Mutating a nanobody against a DUF721 domain-containing protein

The target is a DUF721 domain-containing protein from a Flavobacteriales bacterium: MKKNNLNSINKIIKKIVSNPKLSIRLEELDAIEIWYNLIGDNLKKYILDSRVSEGVLYVKVKSATVKNELFYRKEMLIDKINSELKKQLIQDINIK

The starting nanobody, numbered sequentially along its chain, is: QVQLVESVGGLVQPGDSLRLSCAASGPTSSIYAMAWFRQVPGKEREFVSHISSDGRTNYADSVEGRFTISRDSAKRTVYLQMNTLAPEDTAAYYCAADLLGFLAPWNPDFYSSWGQGTLVTVSS

Co-folded model of the target and the binder:
């Protein structure tokens, strides 16, 4: 019986996918990827950090002009991120 | 993803006209605006013209009165009519799409989708 390691890996993968905390964390990482795709490569250079916690996308921005533009588009960005996730995960964007 | 394909540019004489087109494909209903930029090697991309989804247009001072941007929504195509071309108009021309409705059409950083560029050469 030499399949124990493969079966254990499959069980670990299934446990990760079924675990609510890990499933939410994977969705949070997906939201961050969608966020970067929406703003495009040219704006990425102004983004110092992006993270999701408790339904809030926290973004640290190194340009006052970019910060202002993103601030006025918060609701549109939220709608687009959640639409692509097919879940209402992001409730707000905090732009600092 | 919105994809943009520019028409072939060309080699023309001063005073000539040339029309560029940019065909958009993908989820084009999400496009708020389209723009043309141009770039001479060694320089930054320069704003040329912009058209929003509601039809408002903007032009760089250097081309206003000579260039016209227009849109054919049925074909999901944007055009740049370039009249009275001069050697200073020689550049690679790029089509760009704004998917988020930014208010600074002259800033290339606010465009998330770009074409691969097409060369326009105006010689004497």
């Amino acid at each position: 019986m030499k399949k124990n390691n493969l079966n254990s890996i499959n069980k670990i993968i299934k446990k990760i996918v079924s675990n609510p905390k890990l499933s939410i964390r994977l969705e949070e990482l997906d939201a961050i990827e969608i966020w970067y795709n929406l703003i495009g490569d040219n704006l990425k250079k102004y983004i110092l950090d992006s993270r999701v916690s408790e339904g809030v996308l926290y973004v640290k921005v190194k340009s006052a002009t970019v910060k202002n533009e993103l601030f006025y588009r918060k609701e549109m960005l939220i709608d687009k991120i959640n639409s692509e996730l097919k879940k209402q995960l992001i409730q707000d964007i905090n732009i600092k | 993803q919105v994809q943009l394909v520019e028409s072939v540019g060309g080699l023309v004489q001063p005073g000539d006209s040339l029309r560029l087109s940019c065909a958009a494909s993908g989820p084009t209903s999400s496009i708020y605006a389209m723009a043309w930029f141009r770039q001479v090697p060694g320089k930054e991309r320069e704003f040329v013209s912009h058209i929003s989804s509601d039809g408002r247009t903007n032009y760089a001072d250097s081309v206003e009165g000579r260039f016209t941007i227009s849109r054919d929504s049925a074909k999901r195509t944007v055009y740049l009519q370039m009249n009275t071309l001069a050697p200073e108009d020689t550049a690679a021309y790029y089509c760009a799409a704004d998917l988020l409705g930014f208010l600074a059409p002259w800033n290339p950083d606010f465009y998330s989708s770009w074409g691969q560029g097409t060369l326009v050469t105006v010689s004497s």

Every structure and binding outcome here is a computed estimate, and none has been measured.

Problem. Would you keep or drop S112P, a mutation in the binder's CDR3 loop?

Solution. Either way, predicted binding hardly shifts, so the starting design remains the baseline. Neither version can be placed reliably on the target, leaving no contacts by which to judge the stiffer proline.

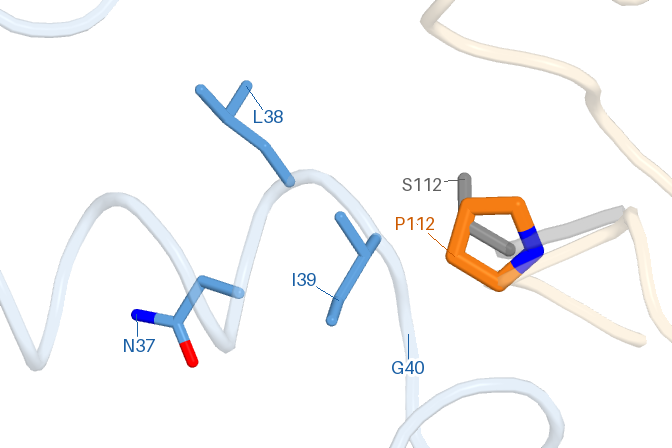
S112P near target Asn37, Leu38, Ile39 and Gly40, with the old side chain gray, the new one orange and target residues blue. Throughout, dashed lines are the polar contacts of just the one model drawn; the text counts only contacts that most of the models share.

Problem. How should a candidate with L103V, A104Y and F110N in CDR3 rank against the baseline?

Solution. Below it in predicted binding, so it is set aside. It shortens a leucine, adds one aromatic ring and removes another. With its placement still uncertain, no single mutation can be blamed.

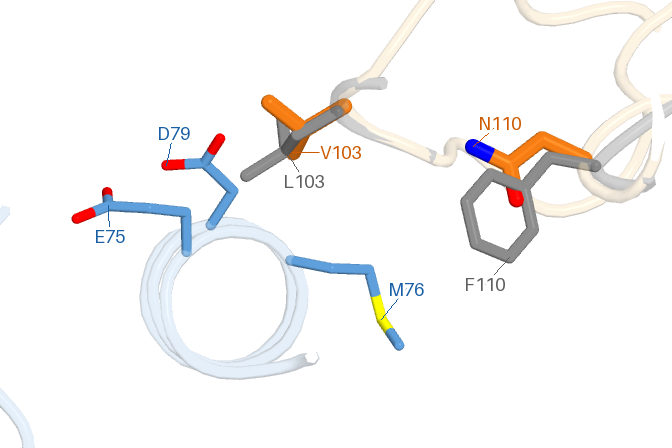
F110N and L103V near target Glu75, Met76 and Asp79, with the old binder overlaid on the new pose.

Problem. A colleague thinks L100G, F102K and P108Q together in CDR3 weaken binding. Is that so?

Solution. Yes, according to the prediction, and they are dropped. Losing two hydrophobic side chains and a rigid proline may leave a looser loop with less to bury, but no dependable contacts confirm this.

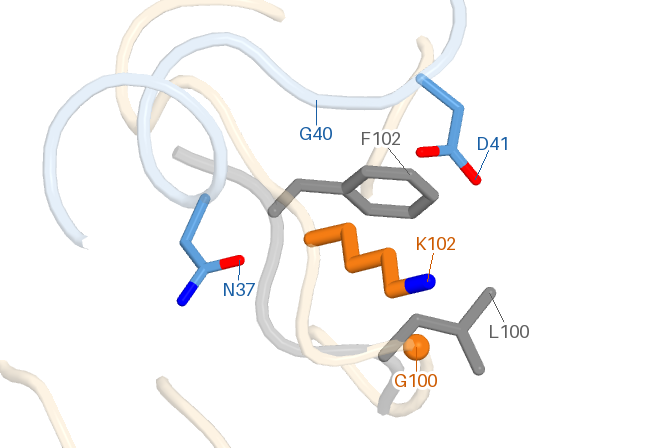
L100G and F102K near target Asn37, Gly40 and Asp41, with the old binder overlaid on the new pose.

Problem. Is the CDR3 combination F102D, D109I and S112D worth keeping?

Solution. No, predicted binding suffers. The candidate rearranges the loop's negative charge and gives up an aromatic ring. Its position on the target is unresolved, so the cause is too.

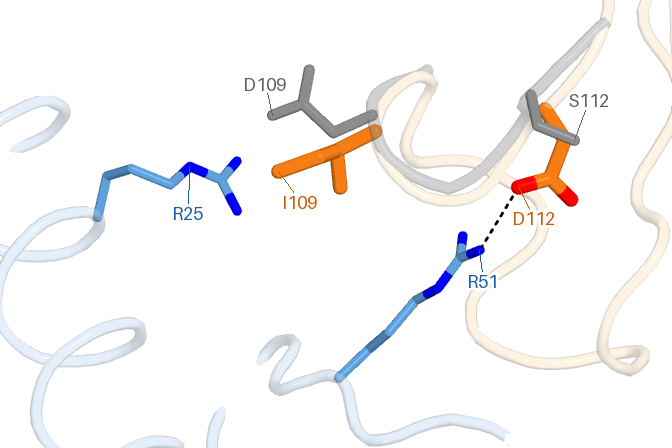
D109I and S112D near target Arg25 and Arg51, with the old binder overlaid on the new pose.

Problem. Where does G101L, in CDR3, rank against the baseline?

Solution. About level in predicted binding, and Gly101 stays. Swapping flexible glycine for bulky leucine leaves the binder without a settled position.

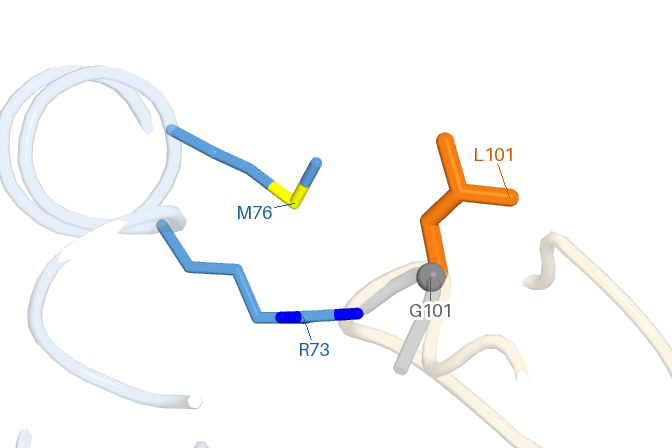
G101L near target Arg73 and Met76.

Problem. Is it true that L99R, in CDR3, makes a poorer binder?

Solution. No, predicted binding is comparable, and the baseline stands. Neither the hydrophobic leucine nor the charged arginine has trustworthy contacts to compare.

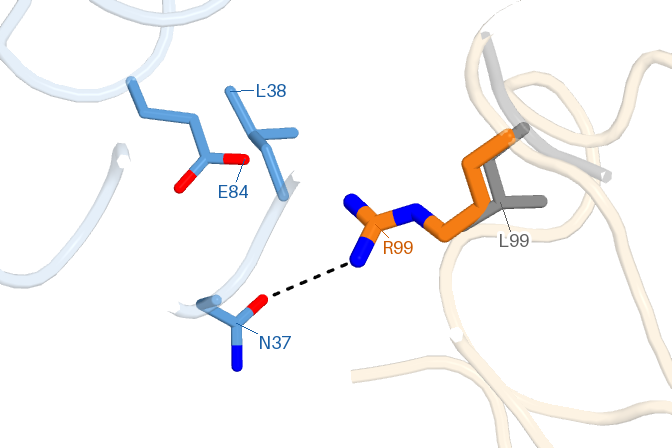
L99R near target Asn37, Leu38 and Glu84.

Problem. Would you keep or drop L99E, L100E and F102N, made together in CDR3?

Solution. Drop them, as binding is predicted to weaken. Three hydrophobic side chains become acidic or polar, which could make them costlier to bury, though the binding mode remains unclear.

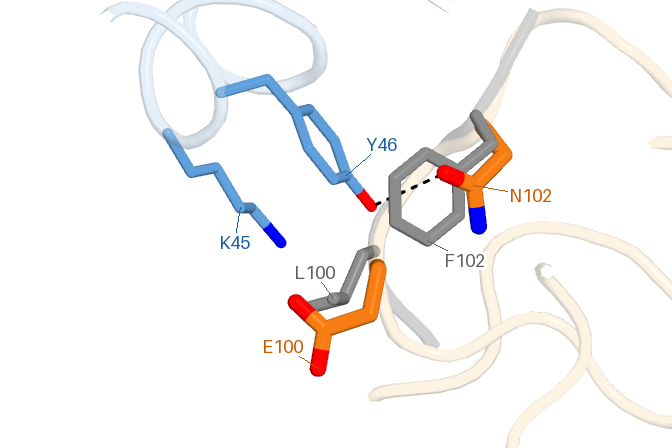
L100E and F102N near target Lys45 and Tyr46, with the old binder overlaid on the new pose.

Problem. How does L103M, in CDR3, compare with the baseline?

Solution. The two are predicted to be roughly level, so Leu103 stays. Methionine is another sizeable nonpolar residue, and the placement is as doubtful as before.

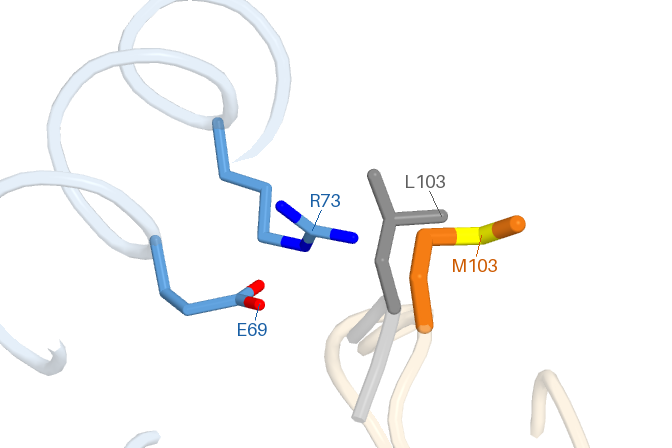
L103M near target Glu69 and Arg73.

Problem. A colleague expects G101P, F102I and F110N in CDR3 to lower affinity. Do you agree?

Solution. The prediction agrees, and the candidate is discarded. It constrains the backbone and removes both of the loop's phenylalanines, but offers no reliable contacts to show which matters.

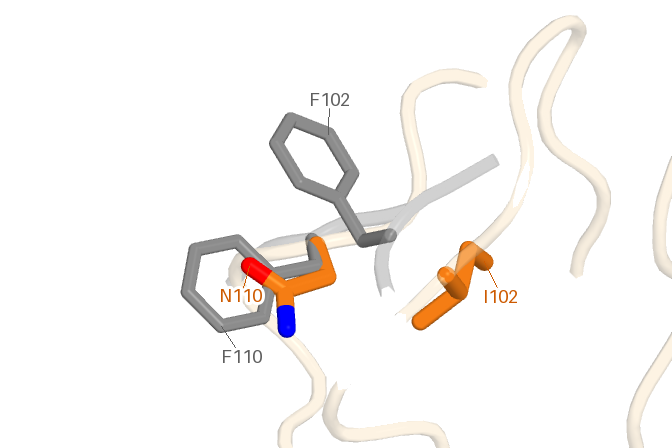
F110N and F102I, with the old binder overlaid on the new pose and no target residue close enough to draw.

Problem. Should L99G, F102E and S112T, all in CDR3, be kept?

Solution. No, computed binding declines, again without a credible placement. Every candidate so far that replaces binder Phe102 has fared worse, which suggests the ring is useful, although each carries other mutations too.

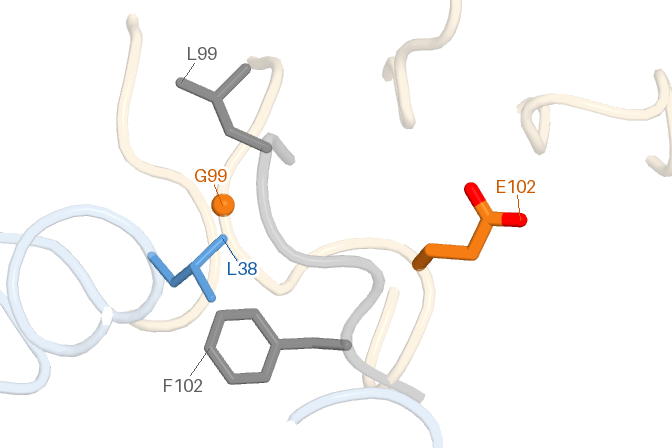
F102E and L99G near target Leu38, with the old binder overlaid on the new pose.

Problem. Where would you rank L103T, in CDR3, against the baseline?

Solution. Far above it in predicted binding, and it becomes the new baseline. Where Leu103 had no dependable contacts, the binder now settles into a defined position, with Thr103 hydrogen bonding to target Glu69 through both backbone and side chain. A short side chain whose hydroxyl can donate to a carboxylate plausibly anchors the loop. Leucine, methionine and the similarly shaped valine all lack that group, though valine was only tried alongside other mutations.

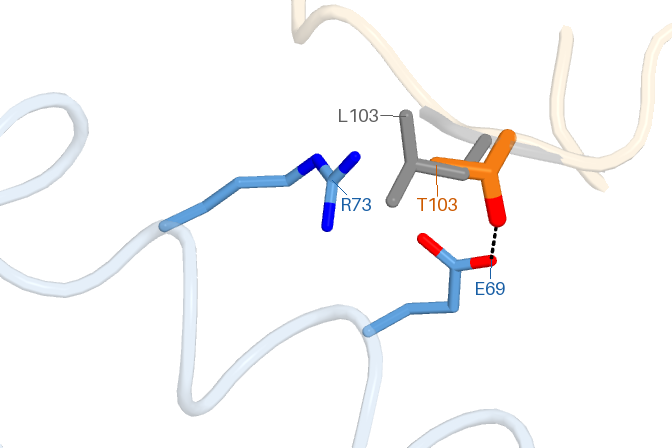
L103T near target Glu69 and Arg73.

Problem. Is it true that Y32T in CDR1, with G101L and F102L in CDR3, weakens binding?

Solution. Yes, the predicted loss is large, and the baseline is retained. In the baseline, binder Tyr32 rests against target Met76, the Gly101 backbone hydrogen bonds to target Arg73, and Phe102 nestles among target Leu43, Glu69, Leu70 and Arg73. The candidate loses its defined position altogether. Smaller replacements for the two rings may fill their sites poorly, and Leu101 may crowd the loop, but these effects cannot be separated. G101L was neutral earlier, when there was no settled interface to disturb.

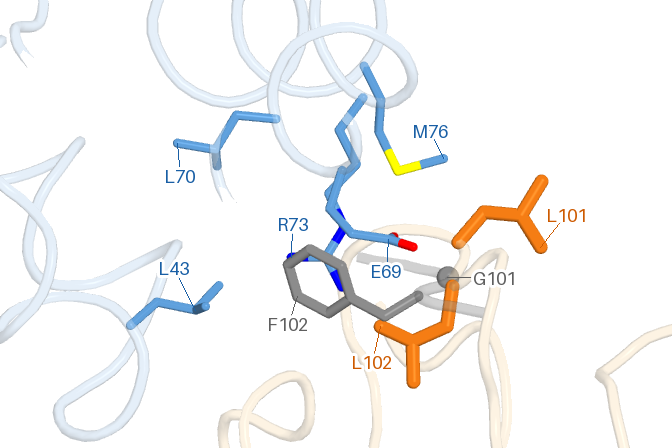
F102L and G101L near target Leu43, Glu69, Leu70, Arg73 and Met76.

Problem. Would you keep or drop the CDR3 set L100V, N107D and S112A?

Solution. Keep it; predicted binding improves, making this the baseline. Binder Leu100 lay against target Ile39, Met76, Leu77 and Lys80. Val100 keeps Met76, Leu77 and a backbone hydrogen bond to Arg73, while trading Ile39 and Lys80 for close contact with Leu38 and Arg73. Binder residue 107 has no lasting target contact in either form, and Ala112 only skims target Leu38, Ile39 and Gly40 as serine did, now also Asn37.

Elsewhere, the binder's Ser30 backbone gains a hydrogen bond to target Lys80, Thr103 presses closer to target Glu69, and Phe102 loses its packing against target Arg73. The compact valine may let the loop seat better, but the gain belongs to the three mutations jointly.

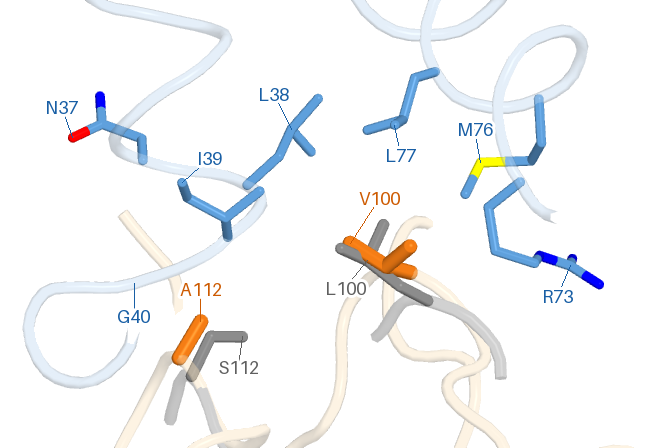
L100V and S112A near target Asn37, Leu38, Ile39, Gly40, Arg73, Met76 and Leu77.

Problem. How should L99W, in CDR3, rank against the baseline?

Solution. Lower in predicted binding, so Leu99 stays. The leucine sits against target Leu38, and its backbone hydrogen bonds to target Lys80. Trp99 loses both interactions and merely grazes target Asn37, Leu38 and Lys80. Its broad, rigid ring probably cannot fit where leucine does.

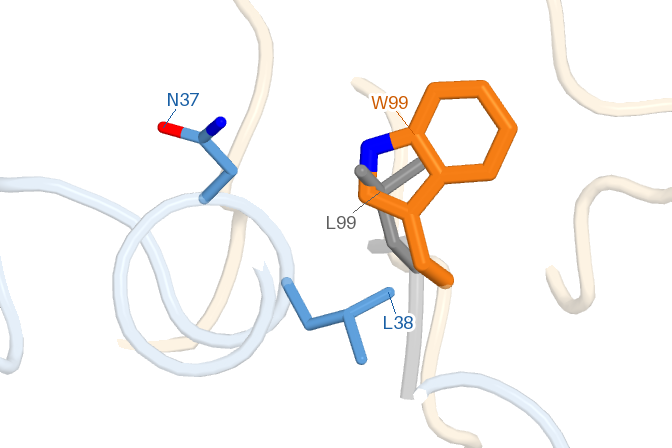
L99W near target Asn37 and Leu38.

Problem. A colleague suspects that A104R, in CDR3, reduces affinity. What is your opinion?

Solution. It is predicted to bind more strongly and becomes the baseline. Binder Ala104 only brushes target Glu69, whereas Arg104 lies along both Thr65 and Glu69, although neighbouring Thr103 gives up its packing against Glu69. The longer side chain probably helps by covering more of this helix. Its positive charge may also suit the glutamate, but no salt bridge is modelled.

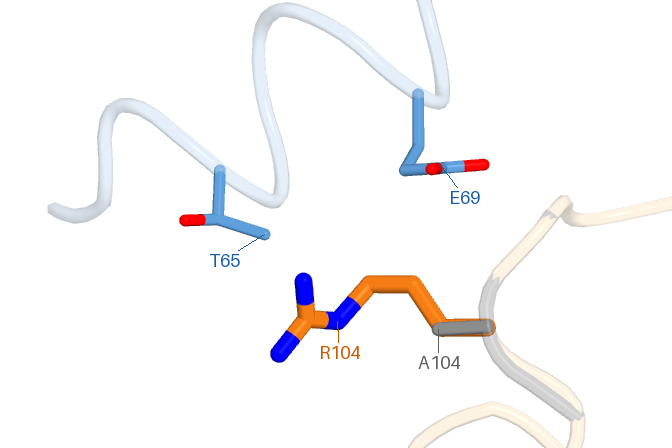
A104R near target Thr65 and Glu69.

Problem. Would you keep or drop S53W, in CDR2?

Solution. Either way, predicted binding is much the same, and the baseline stands. Neither serine nor tryptophan holds a contact with the target, so the extra bulk apparently has nothing to rest against.

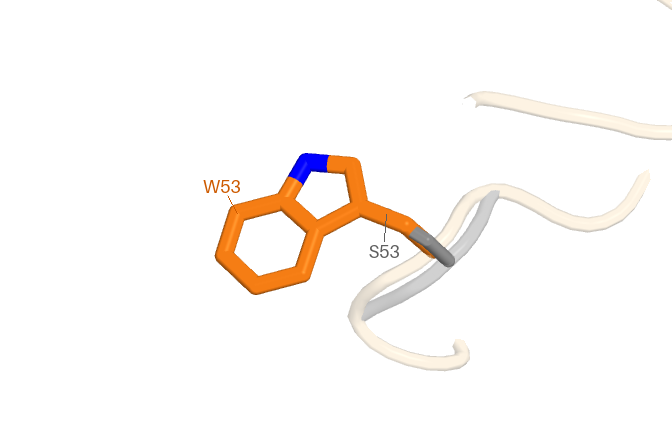
S53W, with no target residue close enough to draw.

Problem. Where does P108S, in CDR3, rank against the baseline?

Solution. Level with it in predicted binding, so Pro108 is retained. Both residues hydrogen bond to target Asn42 through the backbone, which probably explains why the side chain can change.

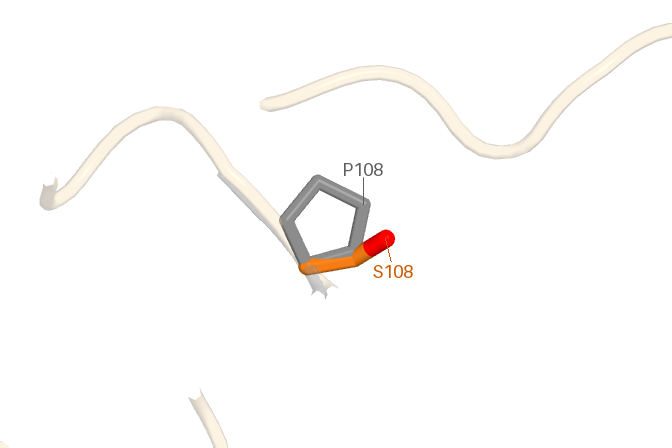
P108S, with no target residue close enough to draw.

Problem. Is it true that S53W, G55D and N58G together in CDR2 make a poorer binder?

Solution. No, computed binding is comparable, and they are not adopted. None of these positions engages the target steadily before or after, suggesting that this stretch lies outside the interface.

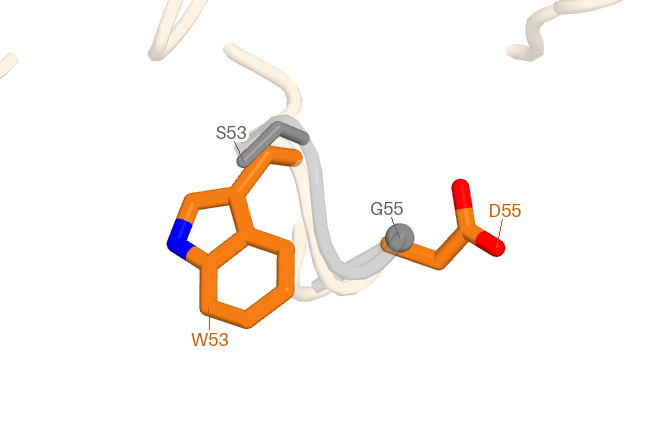
S53W and G55D, with no target residue close enough to draw.

Problem. Is L99M, in CDR3, one to keep or drop?

Solution. Either would do, since predicted binding barely moves, and Leu99 stays. In this baseline, the leucine contacts target Leu38 but no longer hydrogen bonds to target Lys80. Met99 keeps the Leu38 contact and restores that backbone bond, without a clear benefit. A flexible nonpolar chain seems to fit where tryptophan does not.

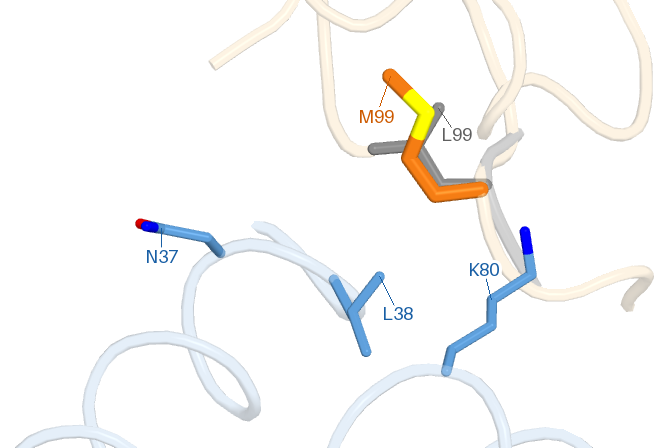
L99M near target Asn37, Leu38 and Lys80.

The best design carries L100V, L103T, A104R, N107D and S112A, and is predicted to bind far better than the start, with a well-defined interface. Its sequence is: QVQLVESVGGLVQPGDSLRLSCAASGPTSSIYAMAWFRQVPGKEREFVSHISSDGRTNYADSVEGRFTISRDSAKRTVYLQMNTLAPEDTAAYYCAADLVGFTRPWDPDFYASWGQGTLVTVSS

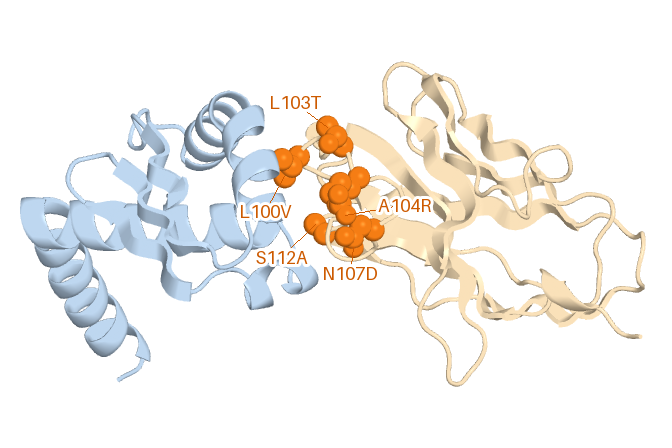
The final complex, with the target pale blue, the binder pale orange and side chains that differ from the start as orange spheres.

Against this target, the predictions favor a CDR3 loop laid across a mostly helical surface, with hydrophobic packing secured by polar contacts. The clearest preference is a small hydroxyl-bearing residue at binder position 103, where threonine hydrogen bonds to target Glu69. Beside it, the long arginine at 104 does better than alanine by covering target Thr65 and Glu69.

The nonpolar contacts come from binder leucine or methionine at 99 against target Leu38, the compact Val100 against target Leu38, Arg73, Met76 and Leu77, Phe102 against target Leu43, Glu69 and Leu70, and Phe110 against target Leu43, Val66 and Glu69. Binder Asp109 adds a salt bridge to target Lys45 and a hydrogen bond to Tyr46, while lying against Asn42 and Tyr46. The backbones of binder Ser30, Val100 and Pro108 hydrogen bond to target Lys80, Arg73 and Asn42, respectively.

The predictions disfavor tryptophan at binder position 99 and a purely nonpolar residue at 103. They also favor leaving Phe102, Asp109 and Phe110 intact, though these were only replaced in combination with other mutations. The changes tried in CDR2, and serine at 108, offer no predicted gain.